Reading a minibinder interface with S-adenosylmethionine decarboxylase

The target is S-adenosylmethionine decarboxylase from Hyphomicrobiaceae, possibly one domain of it: MIQHHHFIGRFEVTAPPLEGEKPYLEKWMRDLIEGQGMKVLSGPHVAFVDTPGNRGLTGVAIIETSHVAVHIWDEASPALVQLDFYTCGSLDKEAILAAVKPWGVAKAKFLVLDRERDVVELAAA

The starting binder is a 90-residue miniprotein: GKSREERIAEALEEMARAEAEMKKSKSREEYQARLQELHAILDSGAVSSEEDYEALEAEIRSVRIGYGKLLRAKRRYERARRDLEEALAQ

The predicted pose of the binder on its target:
């Protein structure tokens, strides 16, 4: 049976990757995805948005029938990070949290949803 | 609400604070170059000890913090300048 688990995380971080670190974020995403046992099918694709109020790095990857996205708003201190990790396999939320830790997490909130048959909360913190 | 005179004074004060902060910082180009240098060292495979990895990661975090302060100060200056222009146009 294929699982449909969706990690939705919001982090406030003191040292996010910034403009000029697109290759770092691409590798960060690839390492996170592959560390979950998933295969990257397209990307990761990383861009820097330099629009007032919306400045920051954004990344997205297509994985086997799923996706991962990370969005950073670096104009505030601490910076805002939004992370979506949708997987058709098992999801290791502790590995996701560990991957963000080097960015200096000041606050974290997340949900893990089961979307196989409905939209059901499996975990929250 | 705030008077026109109060908006002008607040904008000028914020512009001065932001400018002082920018003057204490390295340039955007200097921060970007330093980040590129540090990442190149990490990616090279030349770092073999955990202590050296931790030191480089800490330096990257320090550079990110300084660079972020510069970028936020520039944004505050731009916003305050816009606030001043709006107040003067009234």
């Amino acid at each position: 049976m294929i699982q449909h688990h969706h990690f939705i995380g919001r982090f406030e971080v003191t040292a996010p990757p910034l403009e000029g670190e697109k290759p770092y974020l691409e590798k960060w995403m690839r390492d996170l995805i592959e560390g979950q046992g998933m295969k990257v099918l397209s990307g990761p694709h990383v861009a820097f948005v330099d629009t007032p109020g919306n400045r920051g790095l954004t990344g997205v990857a297509i994985i086997e029938t799923s996706h991962v996205a990370v969005h950073i708003w670096d104009e505030a201190s601490p910076a805002l990070v939004q992370l979506d990790f949708y997987t058709c396999g098992s999801l290791d939320k502790e590995a996701i949290l560990a991957a963000v830790k080097p960015w200096g997490v000041a606050k974290a909130k997340f949900l893990v949803l089961d979307r196989e048959r409905d939209v059901v909360e499996l975990a929250a913190a | 609400g705030k008077s026109r005179e109060e908006r002008i004074a607040e904008a000028l004060e914020e512009m001065a604070r932001a400018e002082a902060e920018m003057k204490k910082s390295k340039s955007r180009e200097e921060y970007q170059a330093r980040l590129q240098e540090l990442h190149a060292i990490l990616d090279s495979g030349a770092v073999s000890s955990e202590e050296d990895y931790e030191a480089l990661e800490a330096e990257i975090r320090s550079v990110r913090i300084g660079y972020g302060k510069l970028l936020r100060a520039k944004r505050r200056y731009e916003r305050a300048r816009r606030d001043l222009e709006e107040a003067l146009a009234q």

The site centers on a target loop running from A15 to E21, whose nonpolar A15, P16, P17 and L18 lead into the acidic E19 and E21. The binder's second helix meets those acids and target Y24. Its third helix lies along the loop and reaches a charged patch around target R55 and E75.

Every structure and binding outcome here is a computer prediction, not a measurement. Each design makes substitutions in the reference, the best binder so far, which is initially the starting sequence.

1. Would R64E+Y67H bind the target any differently from the reference? Prediction: yes, far more weakly. In the reference, binder R64 lies against target A15, P16 and P17, hydrogen-bonds to the A15 backbone and forms a salt bridge with E21, while binder Y67 touches target L18. The variant cannot be placed reliably. Glutamate would plausibly repel target E21, but the two substitutions cannot be judged separately here.

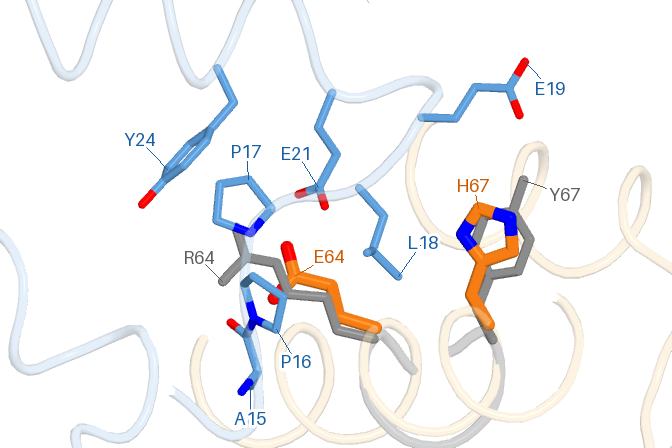
R64E+Y67H is overlaid on the reference pose near target A15 to E19 and E21, with old side chains gray, new ones orange and target residues blue. Only one of the repeated predictions is pictured each time, with dashes for its possible hydrogen bonds; the text goes by what most predictions agree on, which may be fewer bonds.

2. Is L35K better, worse or a tie? Prediction: much worse. Binder L35, on the second helix, rests against target E21. A lysine might seem a natural partner for that acid, yet no dependable binding arrangement emerges. Perhaps the position is too enclosed for a charged group, which is costly to strip of water.

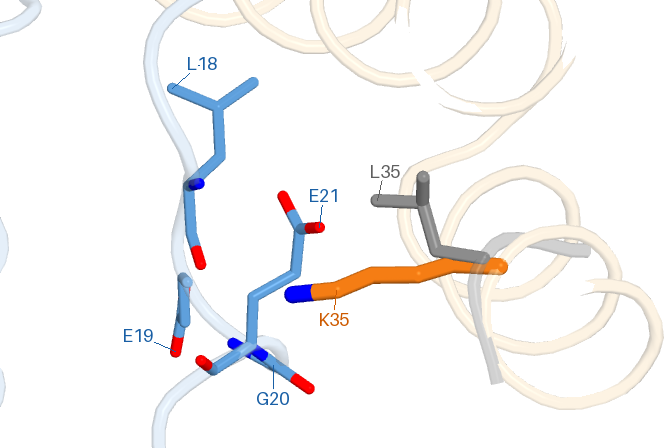
L35K is overlaid on the reference pose near target L18, E19, G20 and E21.

3. Does binding get worse or better with R61W? Prediction: better, most likely. Binder R61, on the third helix, touches target A15. Tryptophan keeps that contact and adds a hydrogen bond to target T14. Elsewhere, binder Q32 gains a bond to the target's E19 backbone, and binder D43 and R64 reach target K27 and Y24, respectively, though some other contacts lapse. The gain may therefore reflect a resettling of the whole interface. R61W becomes the reference.

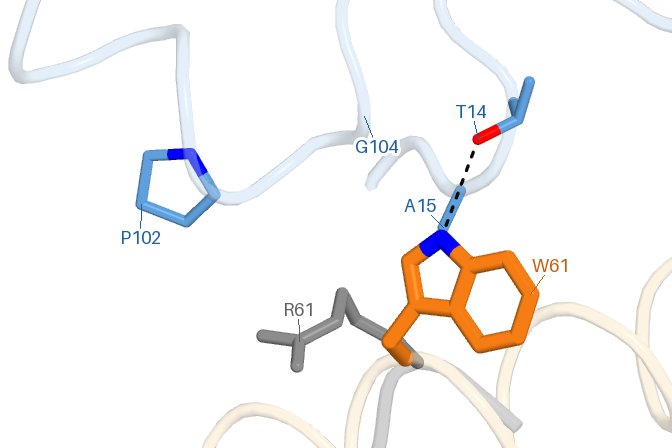
R61W is shown with target T14, A15, P102 and G104.

4. Does Y67H alone represent an improvement? Prediction: no, a large regression. In the current reference, binder Y67 on the third helix lies against target L18 and E19 and hydrogen-bonds to the E19 backbone. Histidine keeps only the L18 contact, and binder Q32 loses its own bond to that backbone. The shorter side chain probably cannot reach as far as tyrosine's hydroxyl.

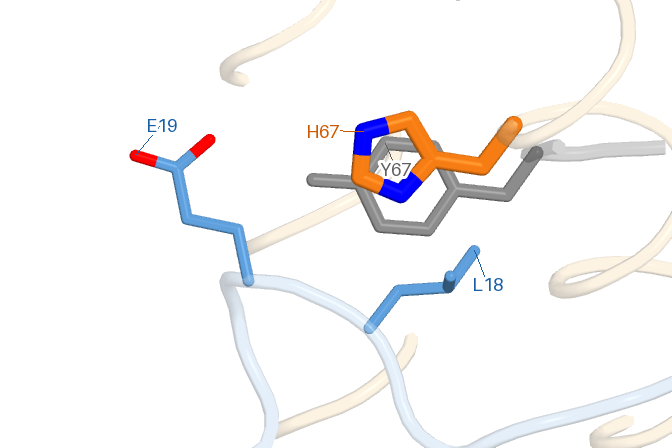
Y67H is shown with target L18 and E19.

5. Is L35E+R72K an advance on the reference? Prediction: no, a long step backward. Binder L35 and R72 ordinarily touch target E21 and E75, respectively, but this variant finds no trustworthy placement. Both designs with a charge at binder position 35 fare badly, which fits a preference for a nonpolar residue there. The part played by R72K is unknown.

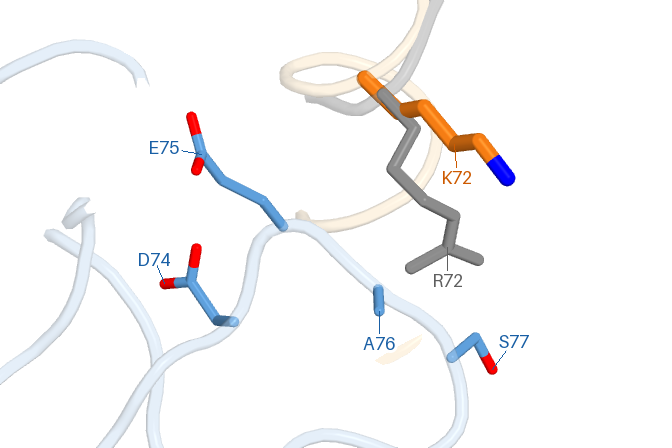
R72K is overlaid on the reference pose near target D74, E75, A76 and S77.

6. How does R28Y rate as a change to binding? Prediction: harmful, most likely. Binder R28, on the second helix, forms a salt bridge with target E19. Tyrosine instead hydrogen-bonds to that glutamate and leans against it. The partner is retained, so the contacts do not clearly explain the decline, though a rigid ring may fit poorly here.

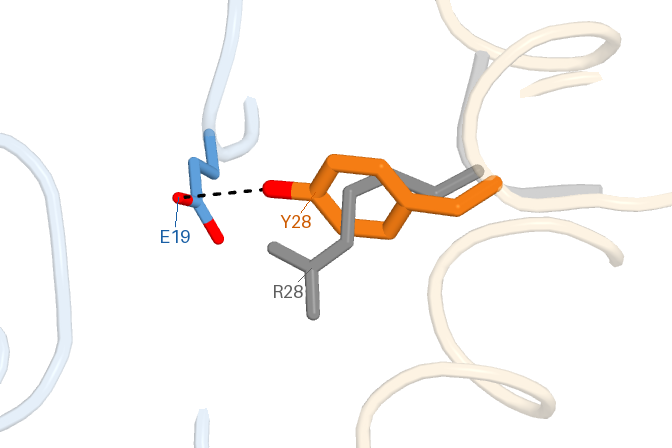
R28Y is shown with target E19.

7. Would W61F+R64N change how the binder holds the target? Prediction: yes, it binds far more weakly. The variant's position on the target is uncertain. Phenylalanine cannot make binder W61's hydrogen bond to target T14. Asparagine is neutral and much shorter than binder R64, so it cannot form the salt bridge with target E21 and is unlikely to span the loop. Either loss could contribute.

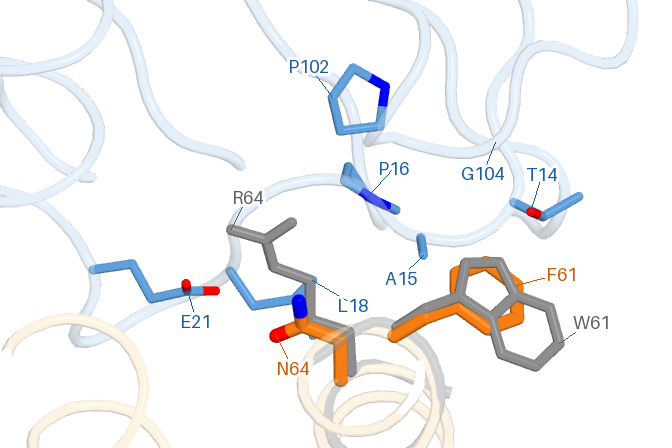
W61F+R64N is overlaid on the reference pose near target T14, A15, P16, L18, E21 and P102.

8. Better, worse or a tie for H39Y? Prediction: worse. Binder H39, on the second helix, hydrogen-bonds to target E21 and sits against Y24. Tyrosine preserves both interactions and makes closer contact with E21. Nothing in these contacts accounts for the result, a reminder that more contact need not mean a better fit.

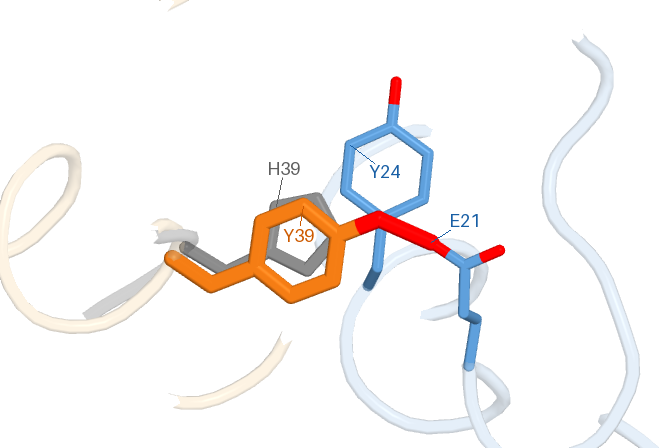
H39Y is shown with target E21 and Y24.

9. Is binding helped or hurt by R75K? Prediction: most likely hurt, and badly. In the reference, binder R75 on the third helix forms a salt bridge with target D74 and lies against target R55 despite their like charges. Lysine only grazes target E75, and distant contacts with target T14 and K27 vanish. Positive charge alone seems insufficient. Arginine's flat guanidinium group can bind a carboxylate while lying against another arginine, which may be what this patch requires.

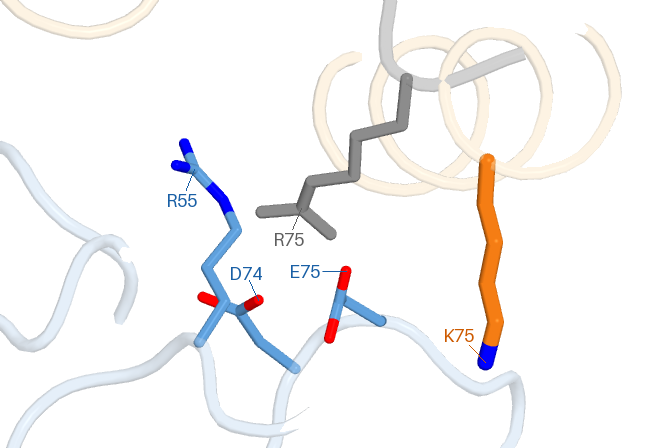
R75K is shown with target R55, D74 and E75.

10. Does R28Q improve binding? Prediction: yes, an improvement. The salt bridge from binder R28 to target E19 becomes a neutral hydrogen bond, so that charge pair appears dispensable. Tyrosine also bonds to E19 but fares worse, so the bond cannot be the whole explanation. Glutamine's smaller, flexible side chain may simply be easier to accommodate. R28Q joins R61W in the reference.

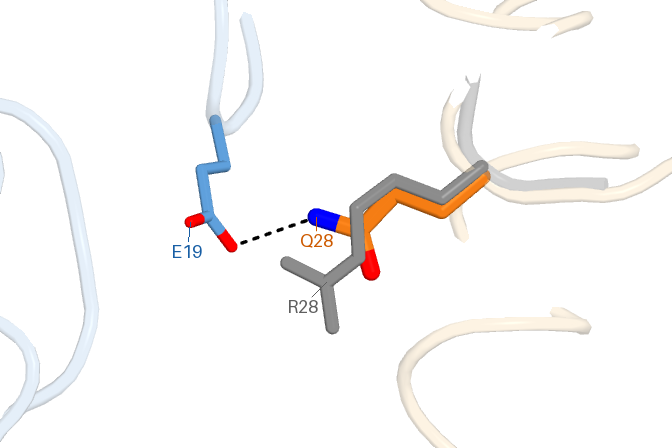
R28Q is shown with target E19.

11. Is E57Q+W61R a step up from the reference? Prediction: yes, a step forward. Binder E57, on the third helix, only brushes target P102, whereas glutamine settles against it. The restored binder R61 gives up the bond to target T14 but keeps A15, and now touches P102 and hydrogen-bonds to its backbone. Binder R64 regains its bond to the target's A15 backbone, while binder Q28 loses its bond to E19.

Why would arginine suit a position where tryptophan previously did better? Its surroundings have changed, and removing the neighboring negative charge may free it to reach target P102. That is an inference, since neither substitution is tested alone on this reference. Both are carried forward.

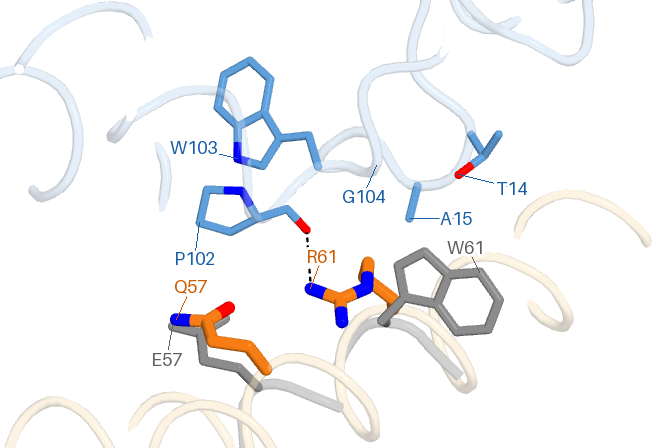
E57Q+W61R is shown with target T14, A15, P102, W103 and G104.

12. What rating does R75Y earn? Prediction: very harmful, most likely. Tyrosine offers a flat surface like binder R75, but no positive charge to pair with target D74, and the complex cannot be modelled with confidence. Taken with the lysine result, this suggests that the position needs both arginine's shape and its charge.

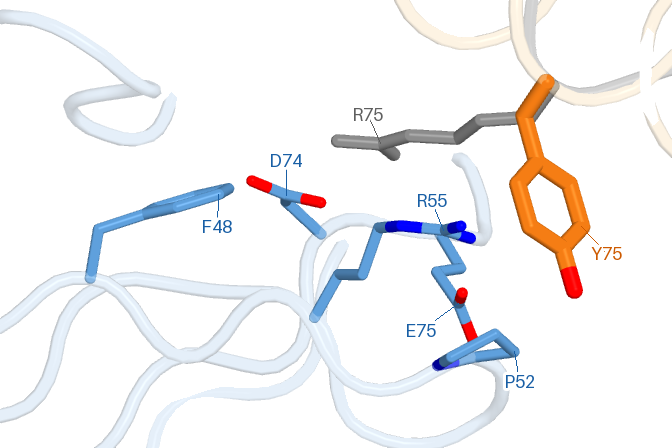
R75Y is overlaid on the reference pose near target F48, P52, R55, D74 and E75.

13. Would R64K+L71F bind any differently from the reference? Prediction: yes, much more weakly. Binder R64 spans target A15, P16, P17, E21 and Y24, and binder L71 touches target L18. The variant has no reliable docking arrangement. Lysine keeps the charge but may struggle to bond to both backbone and acid, while phenylalanine may crowd L18. Their effects cannot be separated.

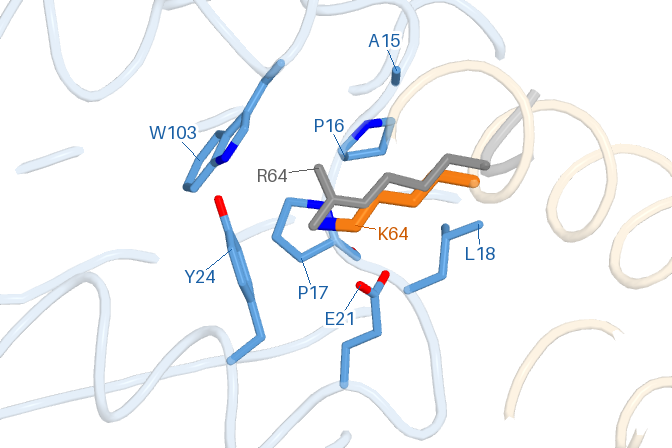
R64K is overlaid on the reference pose near target A15 to L18, E21, Y24 and W103.

14. Does G68P come out better, worse or tied? Prediction: far worse. Binder G68 makes only glancing contact with target L18, and proline presses against it more fully. However, binder Q32 loses its bond to the target's E19 backbone, and binder D43 loses its salt bridge with target K27. Proline lacks the backbone NH that helices rely on, so it probably distorts the third helix and shifts the interface.

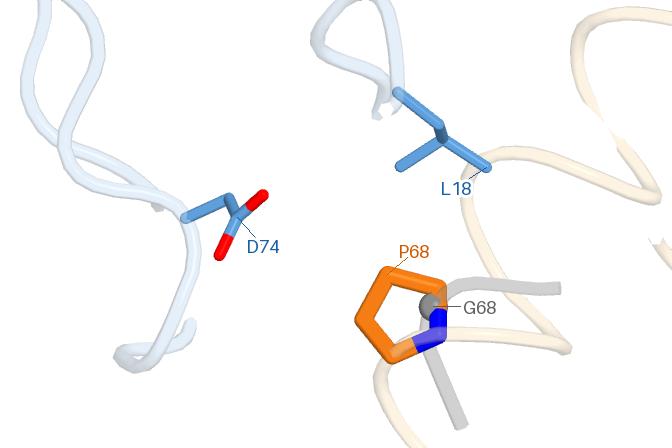
G68P is shown with target L18 and D74.

15. Does binding worsen or improve with Q28P+Y67F? Prediction: it most likely worsens. Binder Q28 has only a faint contact with target E19, and proline has no lasting one. Phenylalanine still touches target L18 but loses binder Y67's hold on E19, and binder Q32's backbone bond there disappears too. The missing hydroxyl is a plausible cause, although the proline may share responsibility.

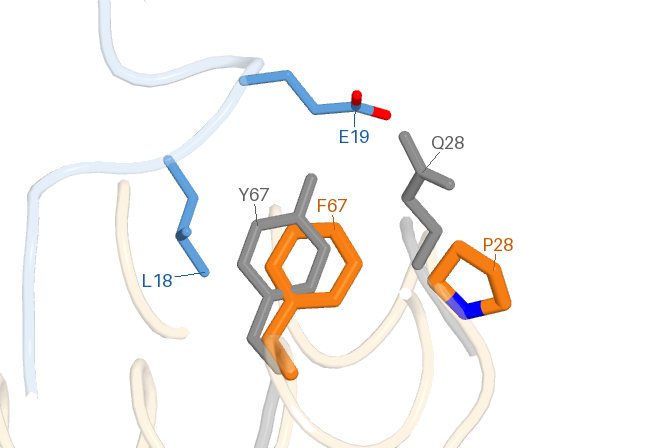
Q28P+Y67F is shown with target L18 and E19.

16. Is D43K+Y67W an improvement? Prediction: no, a severe regression. Binder D43, on the second helix, forms a salt bridge with target K27. Lysine would bring a like charge there and makes no sustained target contact. Tryptophan at binder position 67 keeps target L18 but loses E19, as histidine and phenylalanine do. Binder Q57 and R61 also lose interactions with target P102. Either substitution could drive the decline.

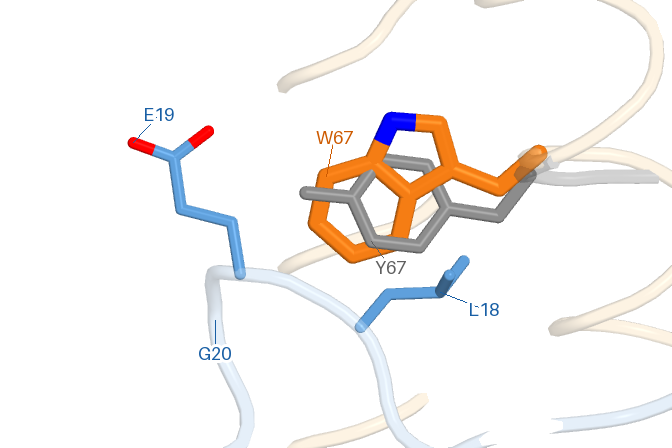
Y67W is shown with target L18, E19 and G20.

The best design overall is design 11, which differs from the start by R28Q+E57Q, with position 61 back at arginine. Its interface is confidently modelled, and it is predicted to bind far better than the starting binder.

Its sequence is: GKSREERIAEALEEMARAEAEMKKSKSQEEYQARLQELHAILDSGAVSSEEDYEALQAEIRSVRIGYGKLLRAKRRYERARRDLEEALAQ

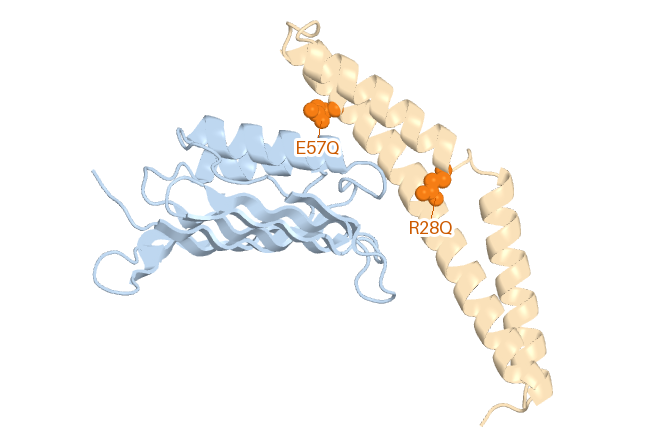
The final complex is shown with the target pale blue, the binder pale orange and the side chains that differ from the start as orange spheres.

What does this target want? The predictions favor a binder that grips the A15 to E21 loop through both its backbone and its side chains. At the center, they favor binder R64 reaching from the target's A15 backbone to E21, although it is only ever replaced alongside another substitution. They also favor tyrosine at binder position 67, covering target L18 and joining binder Q32 in bonding to the E19 backbone. Beside target E21, they favor nonpolar leucine at binder position 35 and histidine at 39.

Around the edges, the predictions favor arginine at binder position 75 for target D74 and R55, glutamine at 28, and the binder pair Q57 and R61 against target P102. The acid at binder position 43 complements target K27, though its value is not isolated. They disfavor a charge at binder position 35, tyrosine at 28, 39 or 75, other rings at 67, proline at 68, and treating lysine as a stand-in for arginine.